# Mutating a nanobody against a phosphotyrosine phosphatase domain

The target is a phosphotyrosine protein phosphatase I domain-containing protein. The site spans helices and loops, mixing nonpolar side chains with charged, mostly acidic ones.

Target sequence: MNVLFVCSRNQWRSPTAEQVFRRYSTLAVRSAGTSRNARKSVSHDLLQWADVICVMEHKHKNRLMAEYRRIIENKPLYVLDIPDDYRYMDPALVQLLEELVPEKLGITG

Starting nanobody: QVQLVESGGGLVQPGGSLRLSCAASGFTFSKKAMYWVRQPPGKGLEWVSGIGILQDFTIYADSVEGRFTIIRDNDKKMVYLQMTSLKTEDTAVYYCAKGERRGNRVYMGYEGQGTQVTVSS

In silico complex, binder last:
Amino acid sequence: MNVLFVCSRNQWRSPTAEQVFRRYSTLAVRSAGTSRNARKSVSHDLLQWADVICVMEHKHKNRLMAEYRRIIENKPLYVLDIPDDYRYMDPALVQLLEELVPEKLGITG
Amino acid sequence: QVQLVESGGGLVQPGGSLRLSCAASGFTFSKKAMYWVRQPPGKGLEWVSGIGILQDFTIYADSVEGRFTIIRDNDKKMVYLQMTSLKTEDTAVYYCAKGERRGNRVYMGYEGQGTQVTVSS
């Protein structure tokens, strides 16, 4: 299952999610940002690659739907509601992701 | 029942070292972030350090970075704080805490009585 994690700049929240879930053998994981200034910006190819999309906030969903609706409107998309309060690999962020993402994806960890 | 039991405190001179221990029980230790917080005399709690669950990623308050090291042992359900180059301002009761999720945030939950560290000439 190909999982794409999305935040704004792809600097803290979504790269942490990518690192955390890389350990799951049943998942292929990538991350990207909605900003054109992101470390890795979302693209048509990344969205096509994804079987499921996890965004950090509703504004990320809205941005993706505005630009890429045809690709993503029939894909599972979950809003994690994780605020922009965390740096890369923050212990609280890692714990939060491990508790939220498996619940959304229906996987047990 | 969640239990966190701190130990290893004591009286030490400035420049000295101590290693604090925290024994944890009553929860899935390997799935919780762990923290050290402290309460200086007459002051509120302040965060000291944290350690993550998967990568052993560590974070430190600016005042202790380079002097303190947080360590976890998942097999023994222990968290440690190795303190070096101790200063008088490090005098406090030290508590360990576990990450506790409420909604979409993780809070520091602590249950122990703490362990006293006194740094004095």
């Amino acid at each position: 299952m190909n999982v794409l994690f999305v935040c704004s700049r792809n600097q803290w929240r979504s790269p942490t999610a990518e690192q955390v879930f890389r350990r799951y053998s049943t998942l292929a994981v990538r991350s990207a940002g909605t900003s054109r200034n992101a470390r890795k910006s979302v693209s048509h190819d990344l969205l096509q690659w994804a079987d499921v999309i996890c965004v950090m906030e509703h504004k990320h969903k809205n941005r993706l739907m505005a630009e890429y609706r045809r690709i993503i409107e029939n894909k599972p998309l979950y809003v994690l509601d994780i605020p922009d309060d965390y740096r890369y690999m923050d212990p609280a962020l890692v714990q939060l992701l491990e508790e939220l993402v498996p619940e959304k994806l229906g996987i047990t960890g | 029942q969640v239990q966190l039991v701190e130990s290893g405190g004591g009286l030490v001179q400035p420049g000295g070292s101590l290693r604090l221990s925290c024994a944890a029980s009553g929860f899935t230790f390997s799935k919780k972030a762990m923290y050290w917080v402290r309460q200086p005399p007459g002051k509120g709690l302040e965060w000291v350090s944290g350690i993550g669950i998967l990568q052993d990623f560590t974070i430190y308050a600016d005042s202790v970075e380079g002097r303190f090291t947080i360590i976890r042992d998942n097999d023994k359900k222990m968290v440690y704080l190795q303190m070096t180059s101790l200063k008088t301002e490090d005098t406090a009761v030290y508590y360990c805490a576990k990450g506790e999720r409420r909604g979409n945030r993780v809070y520091m939950g602590y249950e122990g009585q703490g362990t006293q560290v006194t740094v004095s000439s």

Every structure and binding outcome here comes from computation, not experiment. Numbering is sequential along each chain, without an antibody scheme. Each mutant alters the baseline, the best binder so far.

## Leu54→Lys

Problem: Binder Leu54 rests against target Val20 and Val94. How does Leu54→Lys fare against the baseline?

Solution: It is predicted to fare far worse. No reliable pose emerges, perhaps because a charge suits these valines poorly.

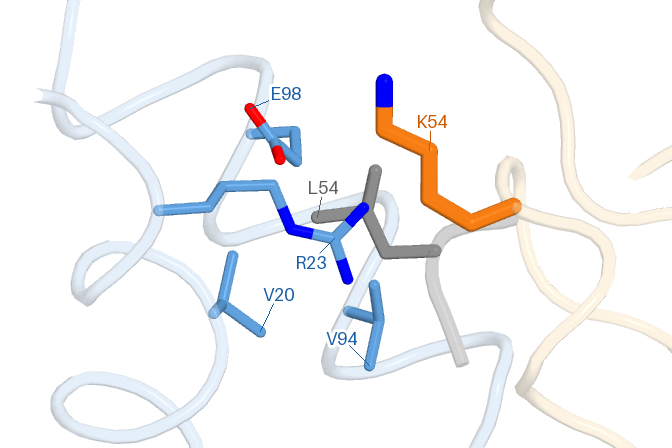
Leu54→Lys, old side chain gray and new orange, with target Val20, Arg23, Val94 and Glu98 in blue. Throughout, dashed lines are the polar contacts of just the one model drawn; the text follows the consensus of the predictions, so the two can differ.

## Lys32→Tyr

Problem: Binder Lys32 forms a salt bridge with target Glu99. Will Lys32→Tyr let the binder engage more strongly?

Solution: No, far less strongly, by prediction. The binder cannot be placed confidently, plausibly because tyrosine cannot supply the charge pair.

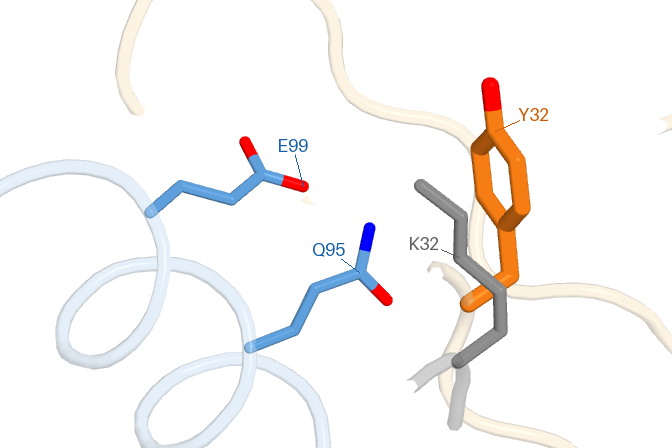
Lys32→Tyr beside target Gln95 and Glu99.

## Leu54→Ile

Problem: Binder Leu54 contacts target Val20 and Val94. What happens to binding with Leu54→Ile?

Solution: Predicted binding goes up, and this becomes the baseline. Isoleucine keeps both valine contacts and adds target Arg23 and Met89, suggesting its branching fits better.

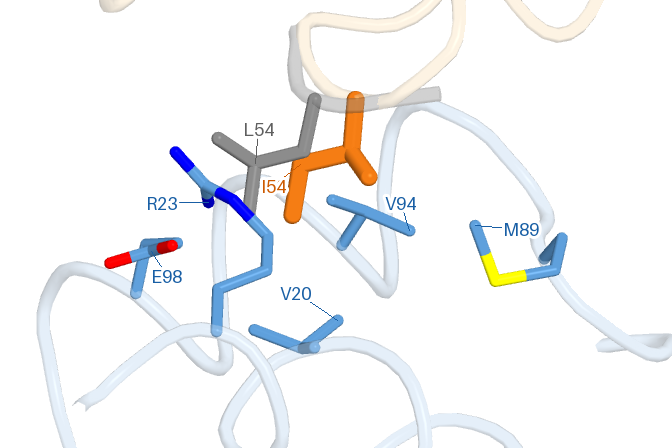
Leu54→Ile among target Val20, Arg23, Met89 and Val94.

## Asp56→Gly, Phe57→Leu, Asn104→Arg

Problem: Binder Asp56 has no steady contact, Phe57 meets target Met89, and Asn104 hydrogen-bonds to target Asp81's backbone. Do Asp56→Gly, Phe57→Leu and Asn104→Arg affect binding at all?

Solution: Yes, they greatly weaken predicted binding. Leu57 touches target Met89, Pro91 and Val94; Arg104 bonds to target Leu80's backbone and touches Asp81 and Leu100. Binder Ile54 loses target Met89, but the contacts do not explain so large a drop.

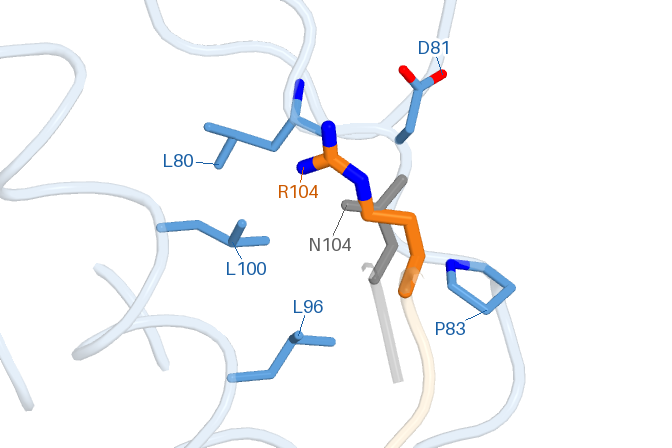
Asn104→Arg near target Leu80, Asp81 and Leu100.

## Ala33→Asn, Phe57→Ile, Asn104→Tyr

Problem: Binder Ala33 contacts target Pro91 and Gln95, Phe57 target Met89, and Asn104 target Asp81. How does the mutant with Ala33→Asn, Phe57→Ile and Asn104→Tyr fare?

Solution: It fares far worse in the model, with no dependable pose. Crowding at position 33 is possible, but no mutation is isolated.

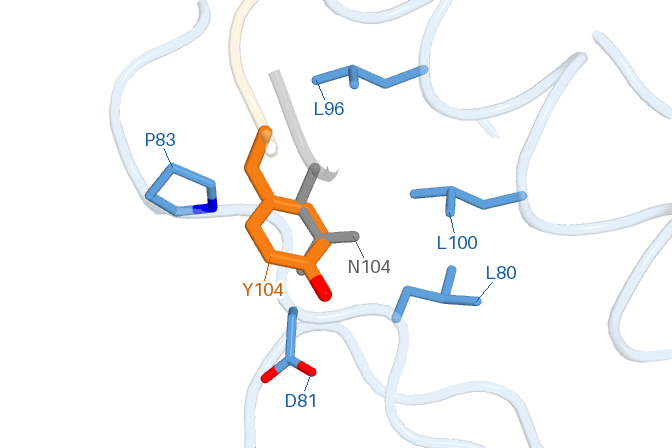
Asn104→Tyr near target Leu80, Asp81 and Pro83.

## Gly52→Glu

Problem: Binder Gly52 only grazes target Pro91. Will Gly52→Glu make the binder engage more strongly?

Solution: No, predicted engagement is far weaker. The pose is uncertain; a long side chain may not fit these surroundings.

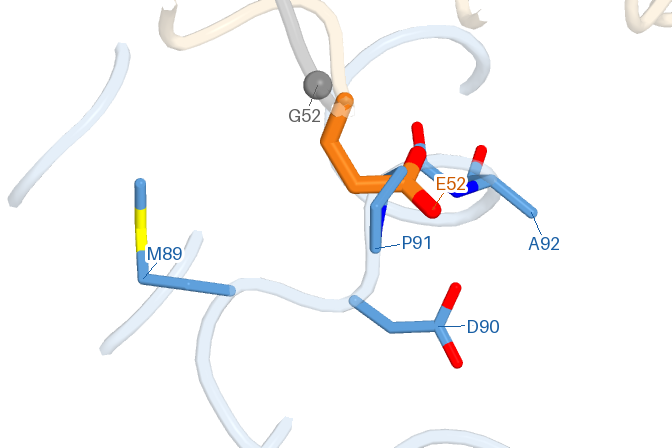
Gly52→Glu laid onto the earlier pose, near target Met89, Asp90 and Pro91.

## Ala33→Gly, Gly50→Ser, Ile54→Thr

Problem: Binder Ala33 contacts target Pro91 and Gln95, Gly50 brushes that proline, and Ile54 meets target Val20, Arg23, Met89 and Val94. What happens with Ala33→Gly, Gly50→Ser and Ile54→Thr?

Solution: Binding is expected to fall sharply. No convincing pose remains; trimming nonpolar surface at 33 and 54 may contribute.

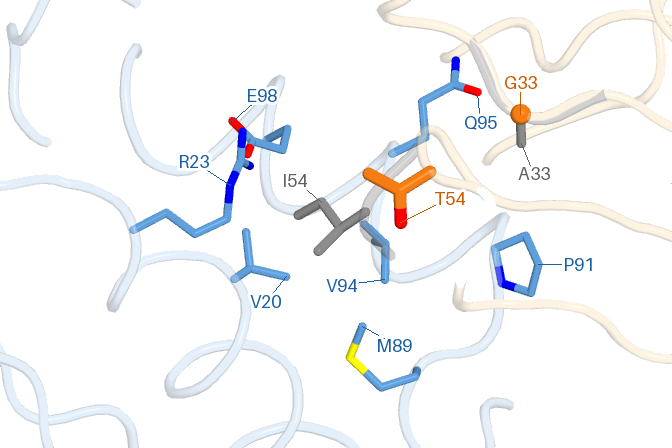
Ile54→Thr and Ala33→Gly laid onto the earlier pose, near target Val20, Pro91 and Val94.

## Gly52→Gln

Problem: Binder Gly52 scarcely reaches target Pro91. Does Gly52→Gln do anything to binding?

Solution: Yes, it greatly weakens predicted binding. Neutral glutamine also leaves the pose unresolved, suggesting size matters more than charge on this baseline.

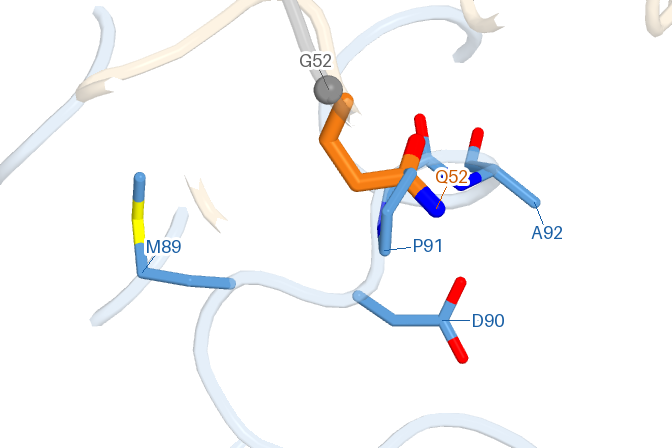
Gly52→Gln laid onto the earlier pose, near target Met89, Asp90 and Pro91.

## Gln55→Phe

Problem: Binder Gln55 lightly touches target Gln19 and Met89. How does Gln55→Phe fare?

Solution: It is predicted to fare better and joins the baseline. Phe55 lies against target Gln19, Val20, Arg23 and Met89, while binder Ile53 gains target Gln95. The ring's broad contact apparently outweighs binder Ile54 losing target Val20, Met89 and Val94.

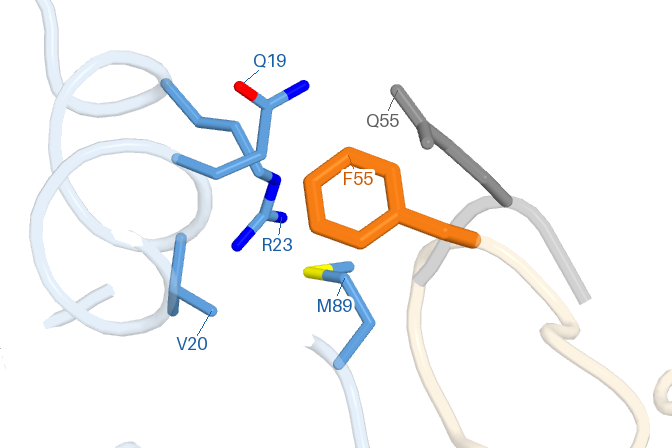
Gln55→Phe among target Gln19, Val20, Arg23 and Met89.

## Lys32→Tyr with Phe55 present

Problem: Binder Lys32 still pairs with target Glu99. Will Lys32→Tyr let this baseline engage more strongly?

Solution: No, less strongly in the model. Tyr32 only skims target Gln95 and Glu99, again pointing to the lost salt bridge.

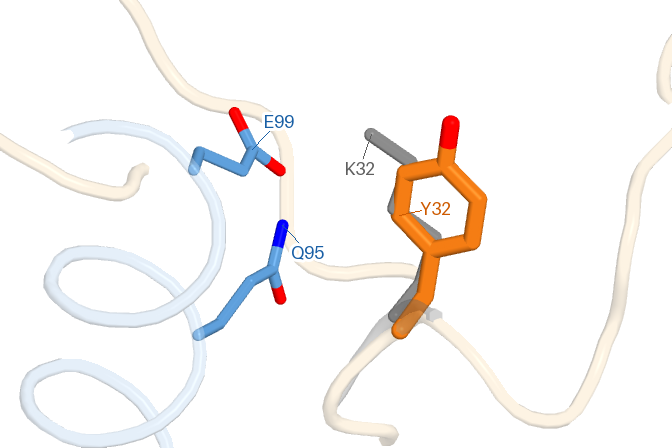
Lys32→Tyr near target Gln95 and Glu99.

## Gly99→Thr, Arg101→Lys, Val106→Met

Problem: Binder Gly99's backbone bonds to target Gln95, Arg101 contacts target Leu96 and Glu99, and Val106 meets target Ala92, Gln95 and Leu96. What happens with Gly99→Thr, Arg101→Lys and Val106→Met?

Solution: Computed binding drops steeply, with no trustworthy pose. Added bulk against the helix may contribute, though the mutations cannot be separated.

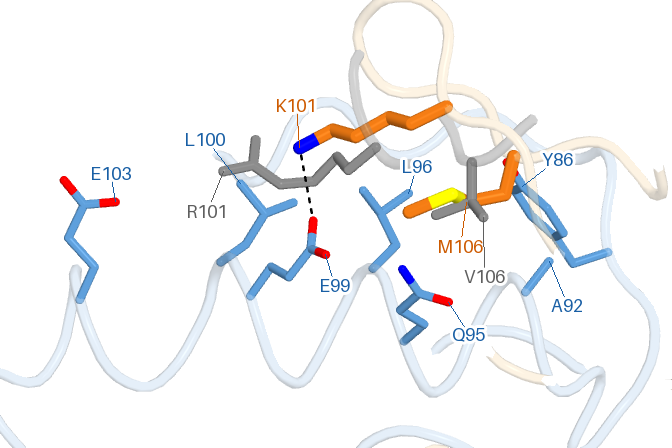
Val106→Met and Arg101→Lys near target Ala92, Gln95, Leu96 and Glu99.

## Phe57→Leu

Problem: Binder Phe57 leans on target Met89. Does Phe57→Leu alone affect binding?

Solution: Yes, it greatly weakens predicted binding. Leu57 still touches that methionine, while target Val20 trades binder Phe55 for Ile54. The contacts explain little, though aromatic rings often pair well with methionine's sulfur.

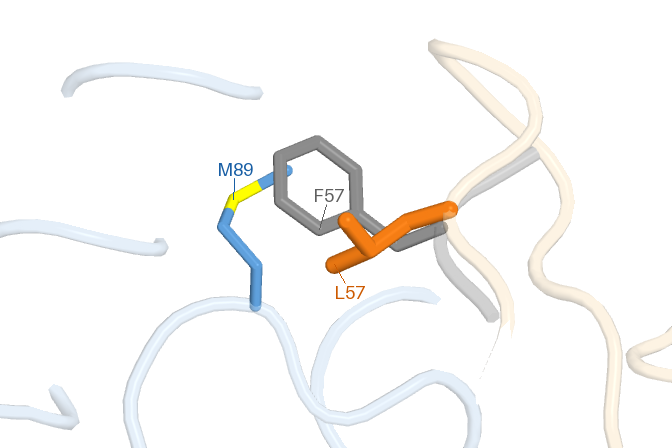
Phe57→Leu beside target Met89.

## Val106→Ser

Problem: Binder Val106 sits against target Ala92, Gln95 and Leu96. How does Val106→Ser fare?

Solution: It is predicted to fare far worse. No reliable pose is found; serine is probably too small and polar for this patch.

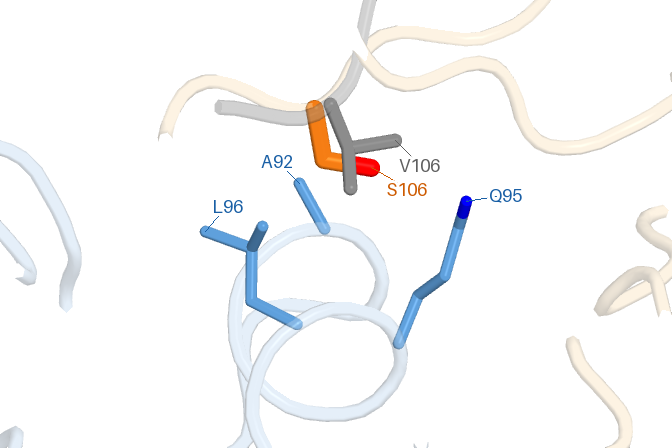
Val106→Ser beside target Ala92, Gln95 and Leu96.

## Arg101→Leu

Problem: Binder Arg101 lies along target Leu96 and forms a salt bridge with target Glu99. Will Arg101→Leu strengthen engagement?

Solution: No, modelled engagement weakens. Leu101 keeps only a packing contact with target Glu99, suggesting arginine's charge and reach matter.

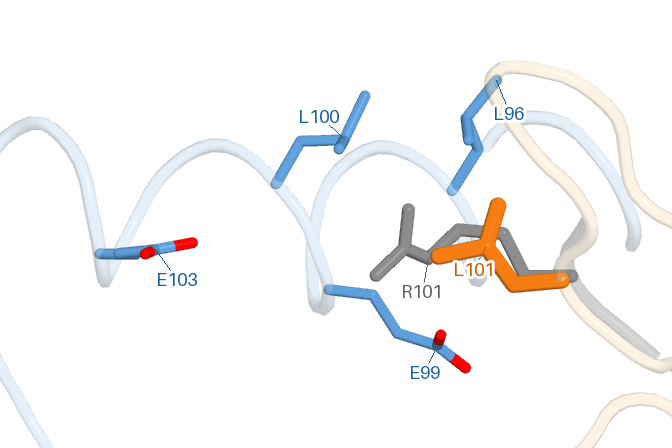
Arg101→Leu near target Leu96, Glu99 and Glu103.

## Ile53→Ser

Problem: Binder Ile53 packs against target Val94, Gln95 and Glu98. What happens to binding with Ile53→Ser?

Solution: It is expected to go down. Ser53 hydrogen-bonds to target Glu98, apparently too little to repay the lost packing. Binder Phe55 also loses target Gln19 and Val20.

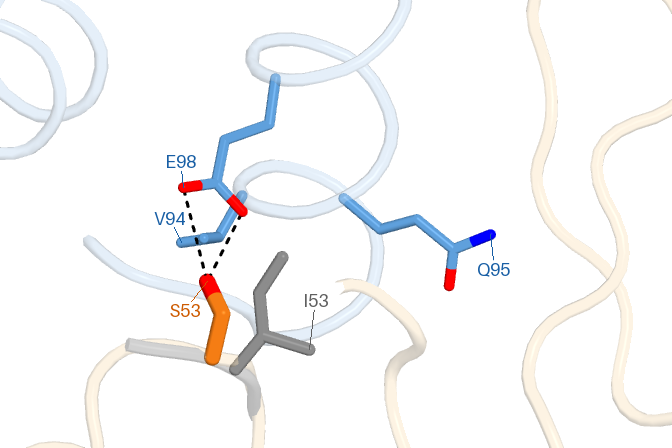
Ile53→Ser beside target Val94, Gln95 and Glu98.

## Gly52→Glu, Ile53→His, Gly109→Ser

Problem: Binder Gly52 grazes target Pro91, Ile53 meets target Val94, Gln95 and Glu98, and Gly109 has no steady contact. Do Gly52→Glu, Ile53→His and Gly109→Ser affect binding?

Solution: Yes, they strengthen predicted binding, and all join the baseline. Glu52 packs against target Met89, Pro91 and Val94. His53 keeps target Val94 and Gln95 and hydrogen-bonds to Glu98; Ser109 makes no steady contact. Gly52→Glu alone hurt an earlier baseline, so changed neighbours may now accommodate it, but no single mutation can be credited.

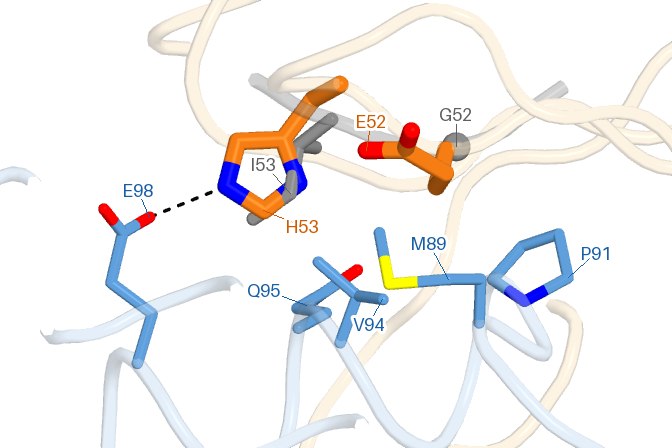
Ile53→His and Gly52→Glu among target Met89, Pro91, Val94, Gln95 and Glu98.

## Ile51→Tyr

Problem: Binder Ile51 makes marginal contact with target Pro91. How does Ile51→Tyr fare?

Solution: It fares worse by prediction. Tyr51 remains just as peripheral and binder Phe55 regains target Val20, so the contacts leave this unexplained.

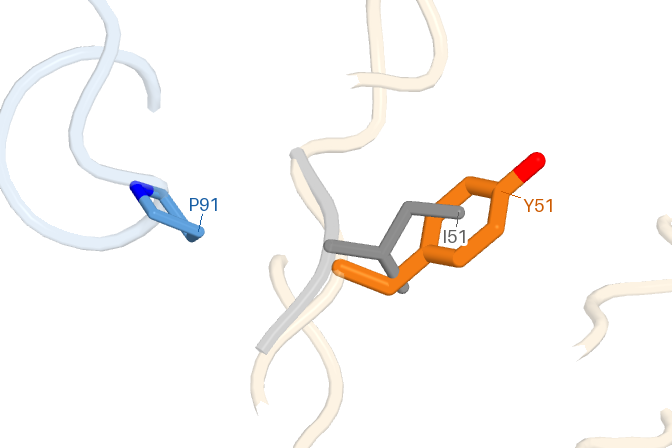
Ile51→Tyr near target Pro91.

## Lys32→Tyr, Glu52→Met, Ile54→Tyr

Problem: Binder Lys32 pairs with target Glu99, Glu52 touches target Met89, Pro91 and Val94, and Ile54 meets target Val20, Arg23 and Val94. Will Lys32→Tyr, Glu52→Met and Ile54→Tyr strengthen engagement?

Solution: No, predicted engagement is far weaker. The pose shifts: Met52 meets target Val94, Gln95 and Glu98, Tyr54 meets target Glu98 and Glu99, and Tyr32 has no steady partner. Losing the salt bridge and binder Ala33's backbone bond to target Gln95 probably contributes.

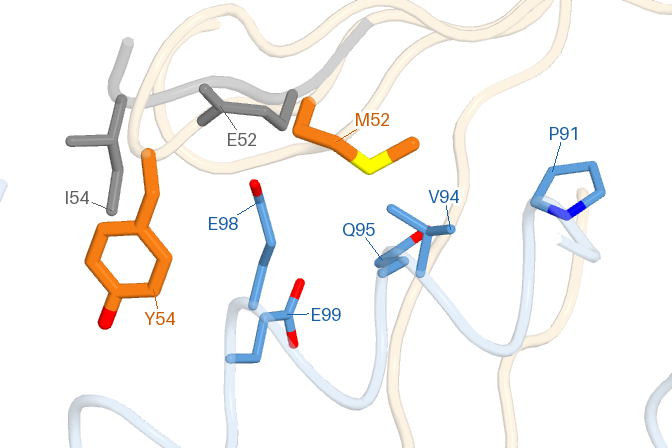
Ile54→Tyr and Glu52→Met near target Val94, Gln95, Glu98 and Glu99, with the old binder laid onto the new pose.

## What the target wants

The best design carries Gly52→Glu, Ile53→His, Leu54→Ile, Gln55→Phe and Gly109→Ser. It is predicted to bind far better than the start, with a confidently modelled interface.

Final sequence: QVQLVESGGGLVQPGGSLRLSCAASGFTFSKKAMYWVRQPPGKGLEWVSGIEHIFDFTIYADSVEGRFTIIRDNDKKMVYLQMTSLKTEDTAVYYCAKGERRGNRVYMSYEGQGTQVTVSS

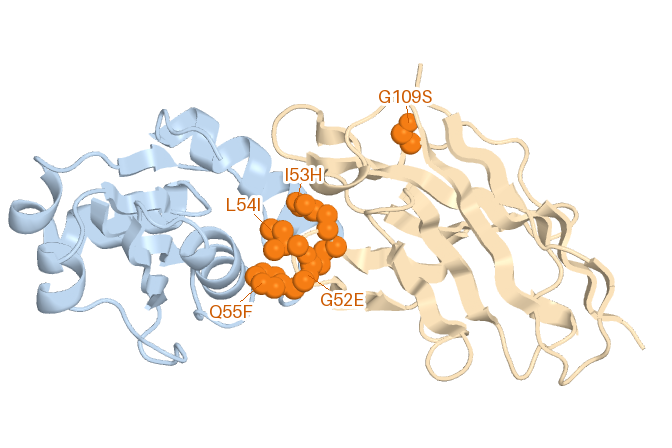
The final complex, target pale blue and binder pale orange, with side chains differing from the start as orange spheres.

The predictions favor well-shaped nonpolar side chains on the binder: Ile54 and aromatic Phe55 around target Arg23, aromatic Phe57 on target Met89, and Val106 against target Ala92 and Leu96. They favor positive Lys32 and Arg101 facing target Glu99, and a residue at 53 large enough to cover target Val94 and Gln95. Glu52 is favored only in combination, alongside His53, Phe55 and Ser109.

Small binder residues Ala33 and Gly99 make backbone bonds to target Gln95, and binder Arg105 pairs with target Asp85, though none is tested alone.

The predictions disfavor lysine at 54, serine at 53 or 106, leucine at 57, tyrosine at 51, and removing the positive charge at 32 or 101.